The target was large ribosomal subunit protein bL17.

Target sequence: MRHSNSGKKLGRTPSHRKALFRNLAKALLTHGKIRTTEIKAKELRRVVEPLITLALRNDLHARRQAYSVLGSHQLVKRLFDEIGPAFVGVPGGYTRVVKLGQPRRGDCAPLAIIEFTRTVAASEAAAAPAEAE

Starting minibinder sequence: QTYQELKREFEQYREELEEIIEAYAEGGDTSRLRRLLRRLRLSDQEAIYFKRYMVNVMAEEEEQAEDEEERERLDEKYDALLDLFKRIWRELQ

Structure prediction before any mutation:
Amino acid sequence: MRHSNSGKKLGRTPSHRKALFRNLAKALLTHGKIRTTEIKAKELRRVVEPLITLALRNDLHARRQAYSVLGSHQLVKRLFDEIGPAFVGVPGGYTRVVKLGQPRRGDCAPLAIIEFTRTVAASEAAAAPAEAE
Amino acid sequence: QTYQELKREFEQYREELEEIIEAYAEGGDTSRLRRLLRRLRLSDQEAIYFKRYMVNVMAEEEEQAEDEEERERLDEKYDALLDLFKRIWRELQ
């Protein structure tokens, strides 16, 4: 059971991974771009691009589905009011991952920026790319 | 043009839209929506954004629902009203 103790504390359980990506999605939706590891950035697309697809569908069921992922009415409103409209007419590719040249110190994890491919209105809380794990 | 620009124009109809939503949800009145759409003469792009605006207003109404049963009832009626919106708008083209 040695590995199970370490795994639980490193966010390897399904519930911890879900919470991690919910927080990363929150940060991306709030700031418009974030810096994280390349692997997390690529996986975050799998969470965020369906959310944008929901916002483009723009029905009440889609809003409830987005709420179940985001857990924040303010974020769902931003997604449907500000972010989704920027992608009307775009068939896909709502985010991009830009690899950074220098890895993170300590563990040498490759770093990347994930950002929206269209200009969206900035959140009042947004300033610079948020660093997230 | 942009949703934000059209949203500002749609806000002048906010009160009438709220009445339309309430009248449909309470009694199934479809005539108020038809009259509004006849006046607005929405283009294809405007209709997409007006639907988005309608969903926004409906979601705000649902947040004030007292329990989940009321929210689910409103969901069904509001989805039906959104379907009606698409049918009426198409008929008016």
């Amino acid at each position: 059971m040695r590995h199970s103790n370490s795994g639980k504390k490193l966010g390897r359980t399904p519930s911890h991974r879900k919470a991690l990506f919910r927080n990363l999605a929150k940060a991306l939706l709030t700031h418009g771009k974030i810096r994280t590891t390349e692997i997390k950035a690529k996986e975050l697309r799998r969470v965020v691009e369906p959310l944008i697809t929901l916002a483009l569908r723009n029905d009440l069921h889609a809003r409830r589905q987005a709420y179940s992922v985001l857990g924040s009415h303010q974020l769902v409103k931003r997604l449907f009011d500000e972010i989704g409209p920027a992608f009307v007419g775009v068939p896909g590719g709502y985010t991009r991952v830009v690899k950074l040249g220098q890895p993170r110190r300590g563990d040498c994890a490759p770093l990347a920026i994930i950002e929206f491919t269209r200009t969206v209105a900035a959140s009042e809380a947004a300033a610079a790319p948020a660093e997230a794990e | 043009q942009t949703y934000q620009e059209l949203k500002r124009e749609f806000e002048q109809y906010r009160e009438e839209l709220e009445e339309i939503i309430e009248a449909y949800a309470e009694g199934g009145d479809t005539s108020r929506l038809r009259r509004l759409l006849r006046r607005l003469r929405l283009s294809d792009q405007e209709a997409i954004y007006f639907k988005r605006y309608m969903v926004n207003v409906m979601a705000e109404e649902e947040e004030q629902a007292e329990d989940e049963e009321e929210r689910e009832r409103l969901d069904e009626k509001y989805d039906a009203l959104l379907d009606l919106f698409k049918r009426i708008w198409r008929e008016l083209q």

All structures here were predicted, and every binding outcome was inferred from them rather than measured.

The first variant made the replacements Y3N+V55Y in the starting design, the initial template. Binder Y3, in helix 1, had hydrogen-bonded to target D81 and rested against P85, while binder V55, in helix 3, touched target D59, L60 and R63. The pair was predicted to diminish binding. No reliable pose emerged, and either the lost ring or the added bulk could have been responsible.

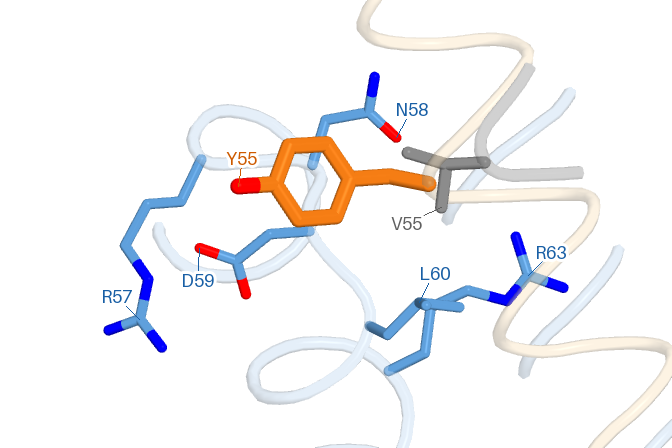
Binder V55Y overlaid on the template's pose, with the old side chain gray, the new one orange and target residues, including D59, L60 and R63, blue. Throughout, dashed lines are the polar contacts of just the one model drawn; the description keeps to bonds found in a majority of the models.

A59K replaced a helix 3 alanine that sat against target R63. Predicted binding diminished, and the binder could not be placed with confidence. A long, positive side chain probably fitted poorly so close to an arginine.

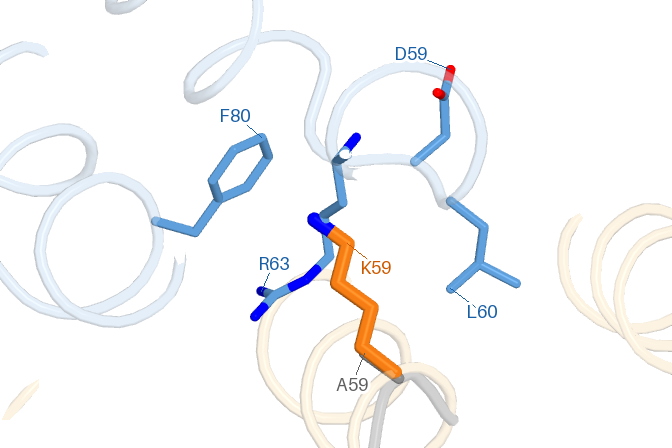
Binder A59K overlaid on the template's pose, near target L60, R63 and F80.

In helix 4, D75F+D79N changed two aspartates: the first had formed a salt bridge with target R64, and the second had only grazed target L60. This variant was predicted to boost binding greatly and became the template. Binder F75 lay against target L60, H61 and R64, N79 stayed marginal, and binder E72 now paired with target R64. The ring likely covered nonpolar surface while another acid took over the charge pairing, although the two replacements were not separated here.

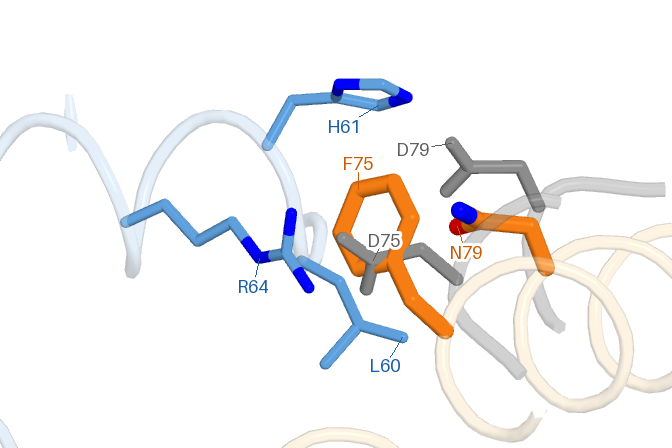
Binder D75F+D79N beside target L60, H61 and R64.

K7Q removed a helix 1 lysine that bridged to target D81 but also lay near the like-charged target K77. The replacement was predicted to diminish binding. Glutamine hardly reached D81, and binder Y3 lost its hydrogen bond to that residue. The lysine's attraction to the acid apparently outweighed any repulsion.

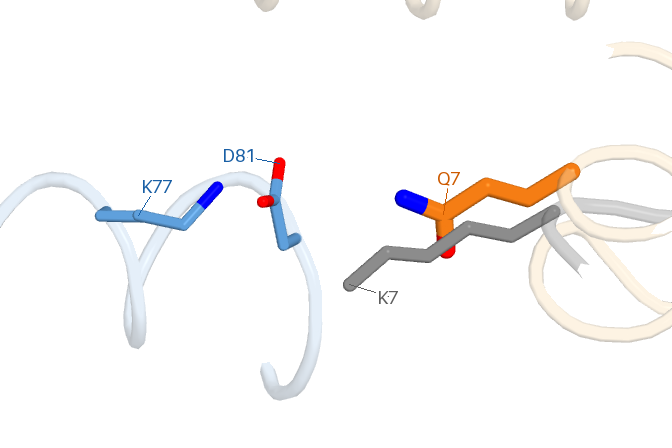
Binder K7Q with target K77 and D81.

K51R exchanged a helix 3 lysine that hydrogen-bonded to the backbone of target N58. A predicted boost in binding made this the new template. Arginine kept the bond, while binder N79 gained contacts with target L60 and H61, and binder V55 gained target N58 but left L60. Helix 1 lost some contact with target D81. The benefit may have come from a small resettling of the interface.

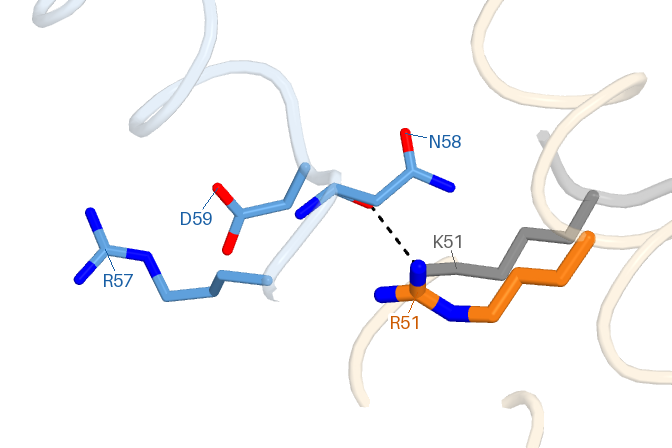
Binder K51R with target R57, N58 and D59.

E72S replaced the helix 4 glutamate paired with target R64. Binding was predicted to diminish. Serine found no stable partner, and the recently gained contacts of binder V55 and N79 disappeared, suggesting that the salt bridge helped position the binder.

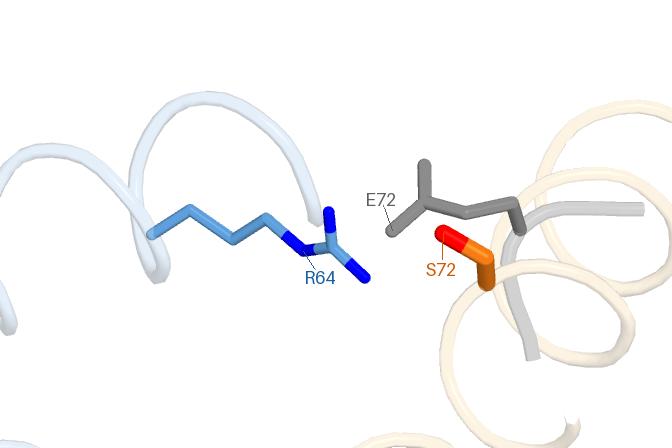
Binder E72S with target R64.

R52A+E72P changed the same glutamate along with binder R52 in helix 3, which had hydrogen-bonded to the backbones of target A55 and F80 and leaned on N58 and P85. Predicted binding diminished sharply, with no dependable pose. Alanine could not replace the arginine's bonds, and proline may have disturbed helix 4 besides removing the salt bridge, so neither could be blamed alone.

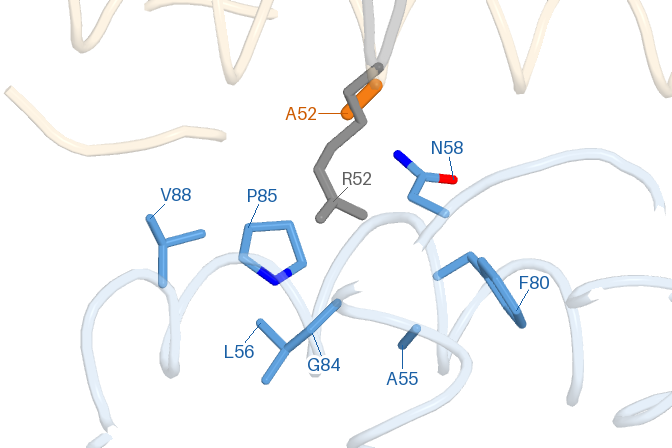
Binder R52A among target A55, N58, F80 and P85.

Q45V+R52H altered that arginine again, together with a helix 3 glutamine that only brushed target V88. The combination was predicted to diminish binding greatly. Binder V45 made no lasting contact, and H52 hydrogen-bonded to target N58 but lacked the bonds to A55 and F80. Histidine was perhaps too short, though its effect was not isolated.

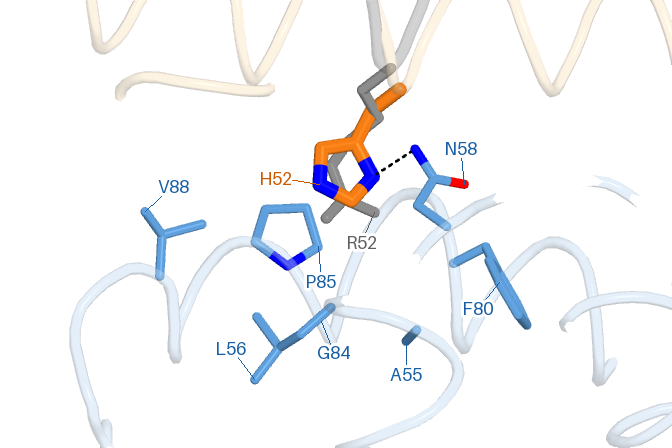
Binder R52H among target A55, N58, F80 and V88.

R52Y alone put tyrosine in place of the arginine bonded to target A55 and F80. It was predicted to boost binding and was carried forward. Tyrosine kept a hydrogen bond to the A55 backbone and nestled against target A55, N58, G84, P85 and V88. Binder Q4, I48 and Y49 gained contacts with target A121, V88 and P85, respectively. A broad ring with a polar tip seemed to suit this largely nonpolar patch with its accessible backbone.

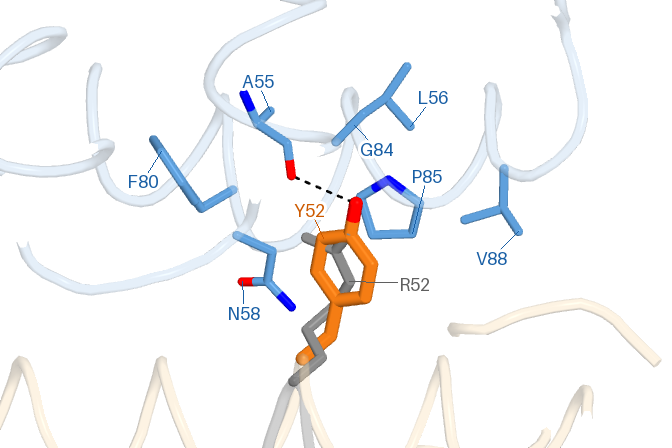
Binder R52Y among target A55, N58, G84, P85 and V88.

L82I replaced a helix 4 leucine resting on target D59. Predicted binding was essentially unchanged, so the template kept leucine. Isoleucine, similar in size and character, preserved that contact, although binder Y3 lost its packing against target D81.

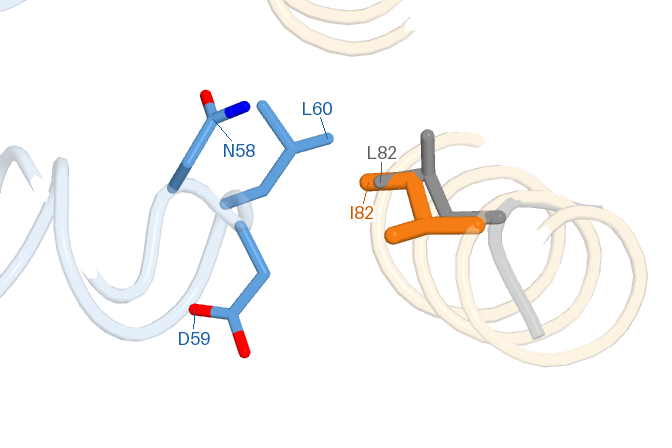
Binder L82I near target N58, D59 and L60.

D44E lengthened a helix 3 acid that had no consistent contact with the target. It made no appreciable difference to predicted binding and was not retained. Glutamate also found no partner, which probably explained the indifference.

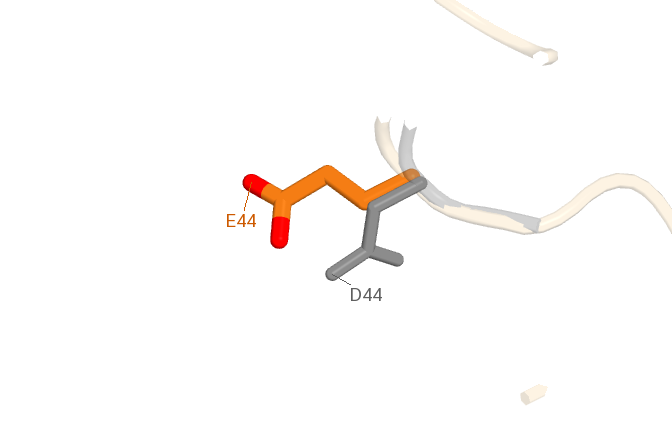
Binder D44E, with no target residue close enough to be drawn.

Y52N+M58W changed two helix 3 residues, the tyrosine spanning the patch around target A55 and P85 and a methionine touching target L60. Together they were predicted to diminish binding severely. No trustworthy pose was obtained. Asparagine may have been too small for its site, tryptophan too large for its own, or both.

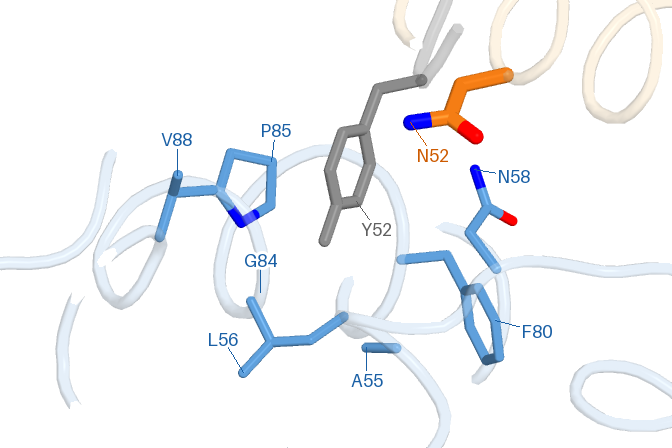
Binder Y52N among target A55, N58, P85 and V88.

L82H put a polar ring where the leucine had met target D59. Modelled binding diminished. Histidine kept that contact and added a hydrogen bond to the backbone of target N58, but binder R51 lost its own bond there, and binder Y49 and Y52 lost contact with target P85 and G84, respectively. The new bond seemed to come at the expense of more useful interactions.

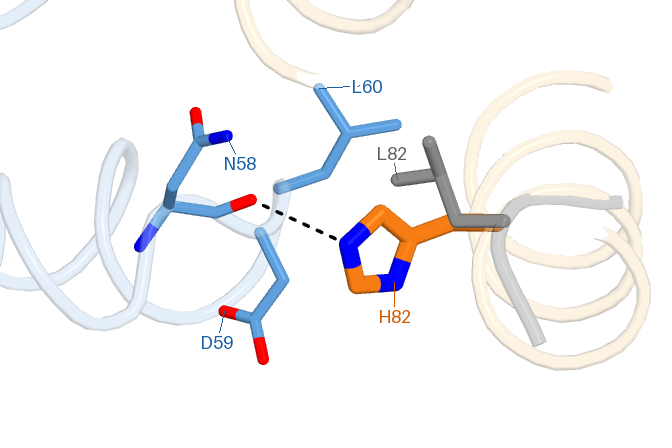
Binder L82H near target N58, D59 and L60.

Y3G+F75D removed two binder rings, one against target D81 and P85, the other against target L60, H61 and R64. This variant was predicted to diminish binding greatly. Glycine made no stable contact, binder Q4 lost its hold on target D81 and A121, and binder D75 regained the salt bridge to target R64. That charge pair apparently could not make up for the combined losses.

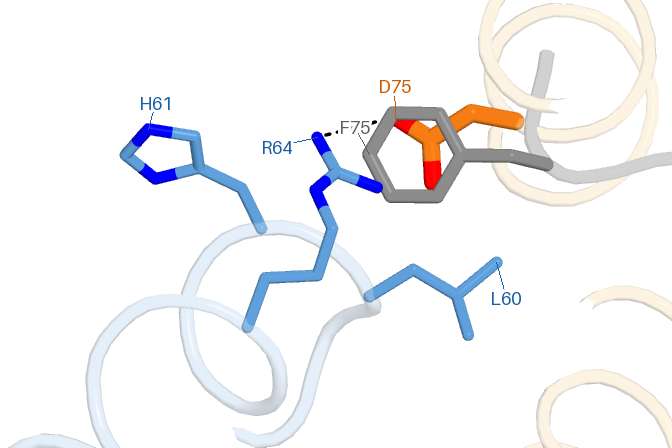
Binder F75D beside target L60, H61 and R64.

N79D restored the original aspartate where asparagine now hydrogen-bonded to target H61 and the L60 backbone. Predicted binding held about steady, and the template kept N79. Aspartate only skimmed both residues, so those bonds seemed to add little. This pointed to F75 as the main source of the earlier gain from D75F+D79N.

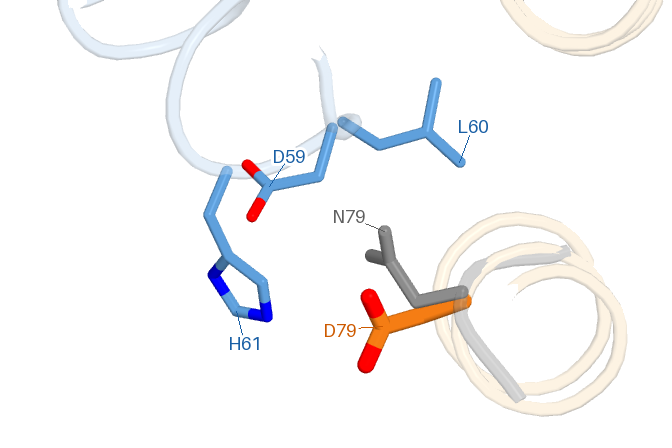
Binder N79D near target D59, L60 and H61.

R51T shortened the binder residue that bonded to the backbone of target N58. Binding was predicted to diminish steeply, and no convincing pose remained. Threonine probably could not span a distance that both lysine and arginine had covered.

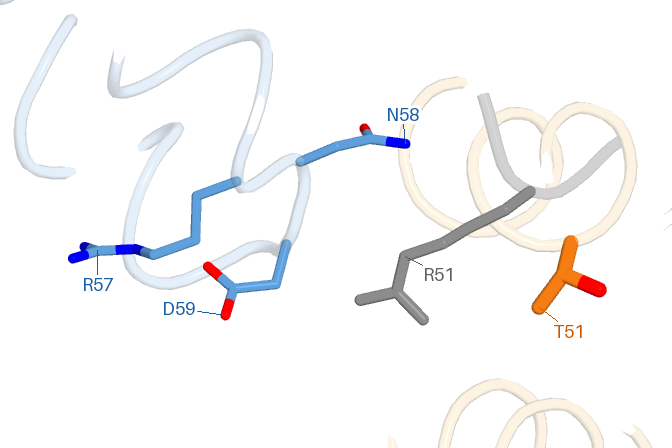
Binder R51T overlaid on the template's pose, near target R57, N58 and D59.

K7R swapped the lysine bridging to target D81 for another positive residue. The prediction showed little change in binding, and lysine stayed. Arginine made only faint contact with D81, as glutamine had, so a nearby positive charge may have mattered more than a close salt bridge.

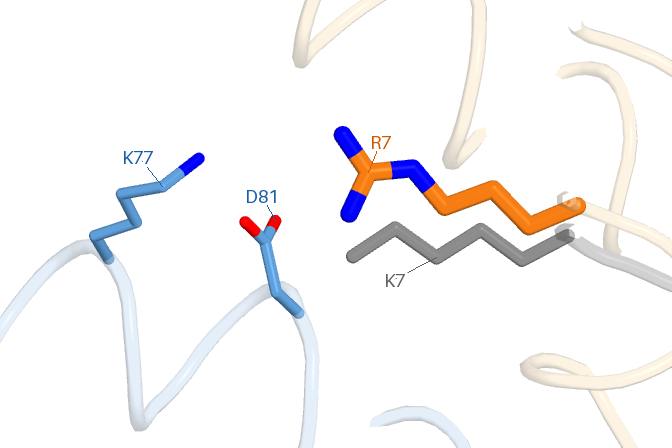
Binder K7R with target K77 and D81.

E62D shortened a helix 3 glutamate paired with target R64. It was predicted neither to boost nor to diminish binding noticeably, and the template stood. Aspartate kept the salt bridge, and binder E63 gained one with target R63. Either length of acid appeared to serve.

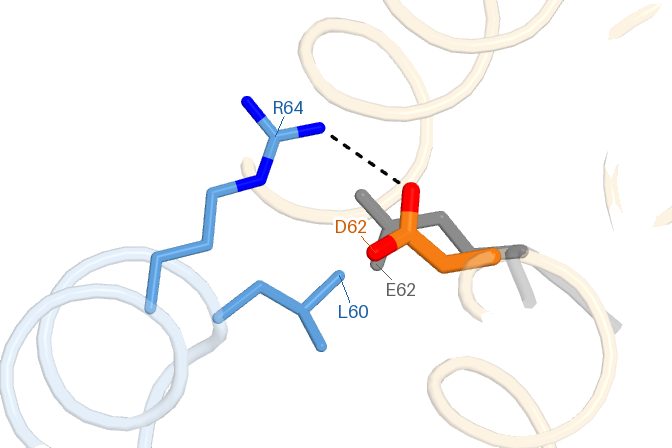
Binder E62D with target L60 and R64.

The best design overall carried K51R+R52Y+D75F+D79N, which together were predicted to boost binding greatly over the start.

Final sequence: QTYQELKREFEQYREELEEIIEAYAEGGDTSRLRRLLRRLRLSDQEAIYFRYYMVNVMAEEEEQAEDEEERERLFEKYNALLDLFKRIWRELQ

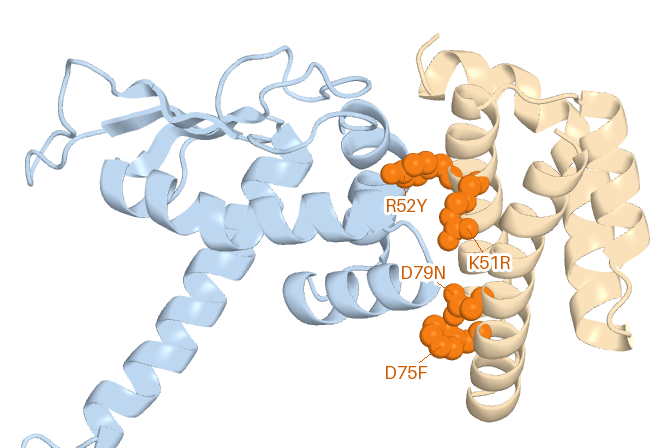
The whole final complex, with the target pale blue, the binder pale orange and the side chains that differ from the start as orange spheres.

The predictions favored a binder with two aromatic anchors: tyrosine at position 52, reaching the backbone of target A55 while covering G84, P85 and V88, and phenylalanine at 75, against target L60, H61 and R64. Around these they favored a long hydrogen-bond donor at 51, preferably arginine, for target N58, a positive residue at 7 near target D81, an acid at 72 for target R64, and a branched nonpolar residue at 82. Binder positions 44, 62 and 79 tolerated conservative replacements.

The predictions argued against lysine at binder position 59, histidine at 82, threonine at 51 and loss of charge at 7 or 72. Shorter residues at 52, removal of binder Y3 and bulky rings at 55 or 58 also accompanied weaker predicted binding, but only in paired replacements, so those warnings were less certain.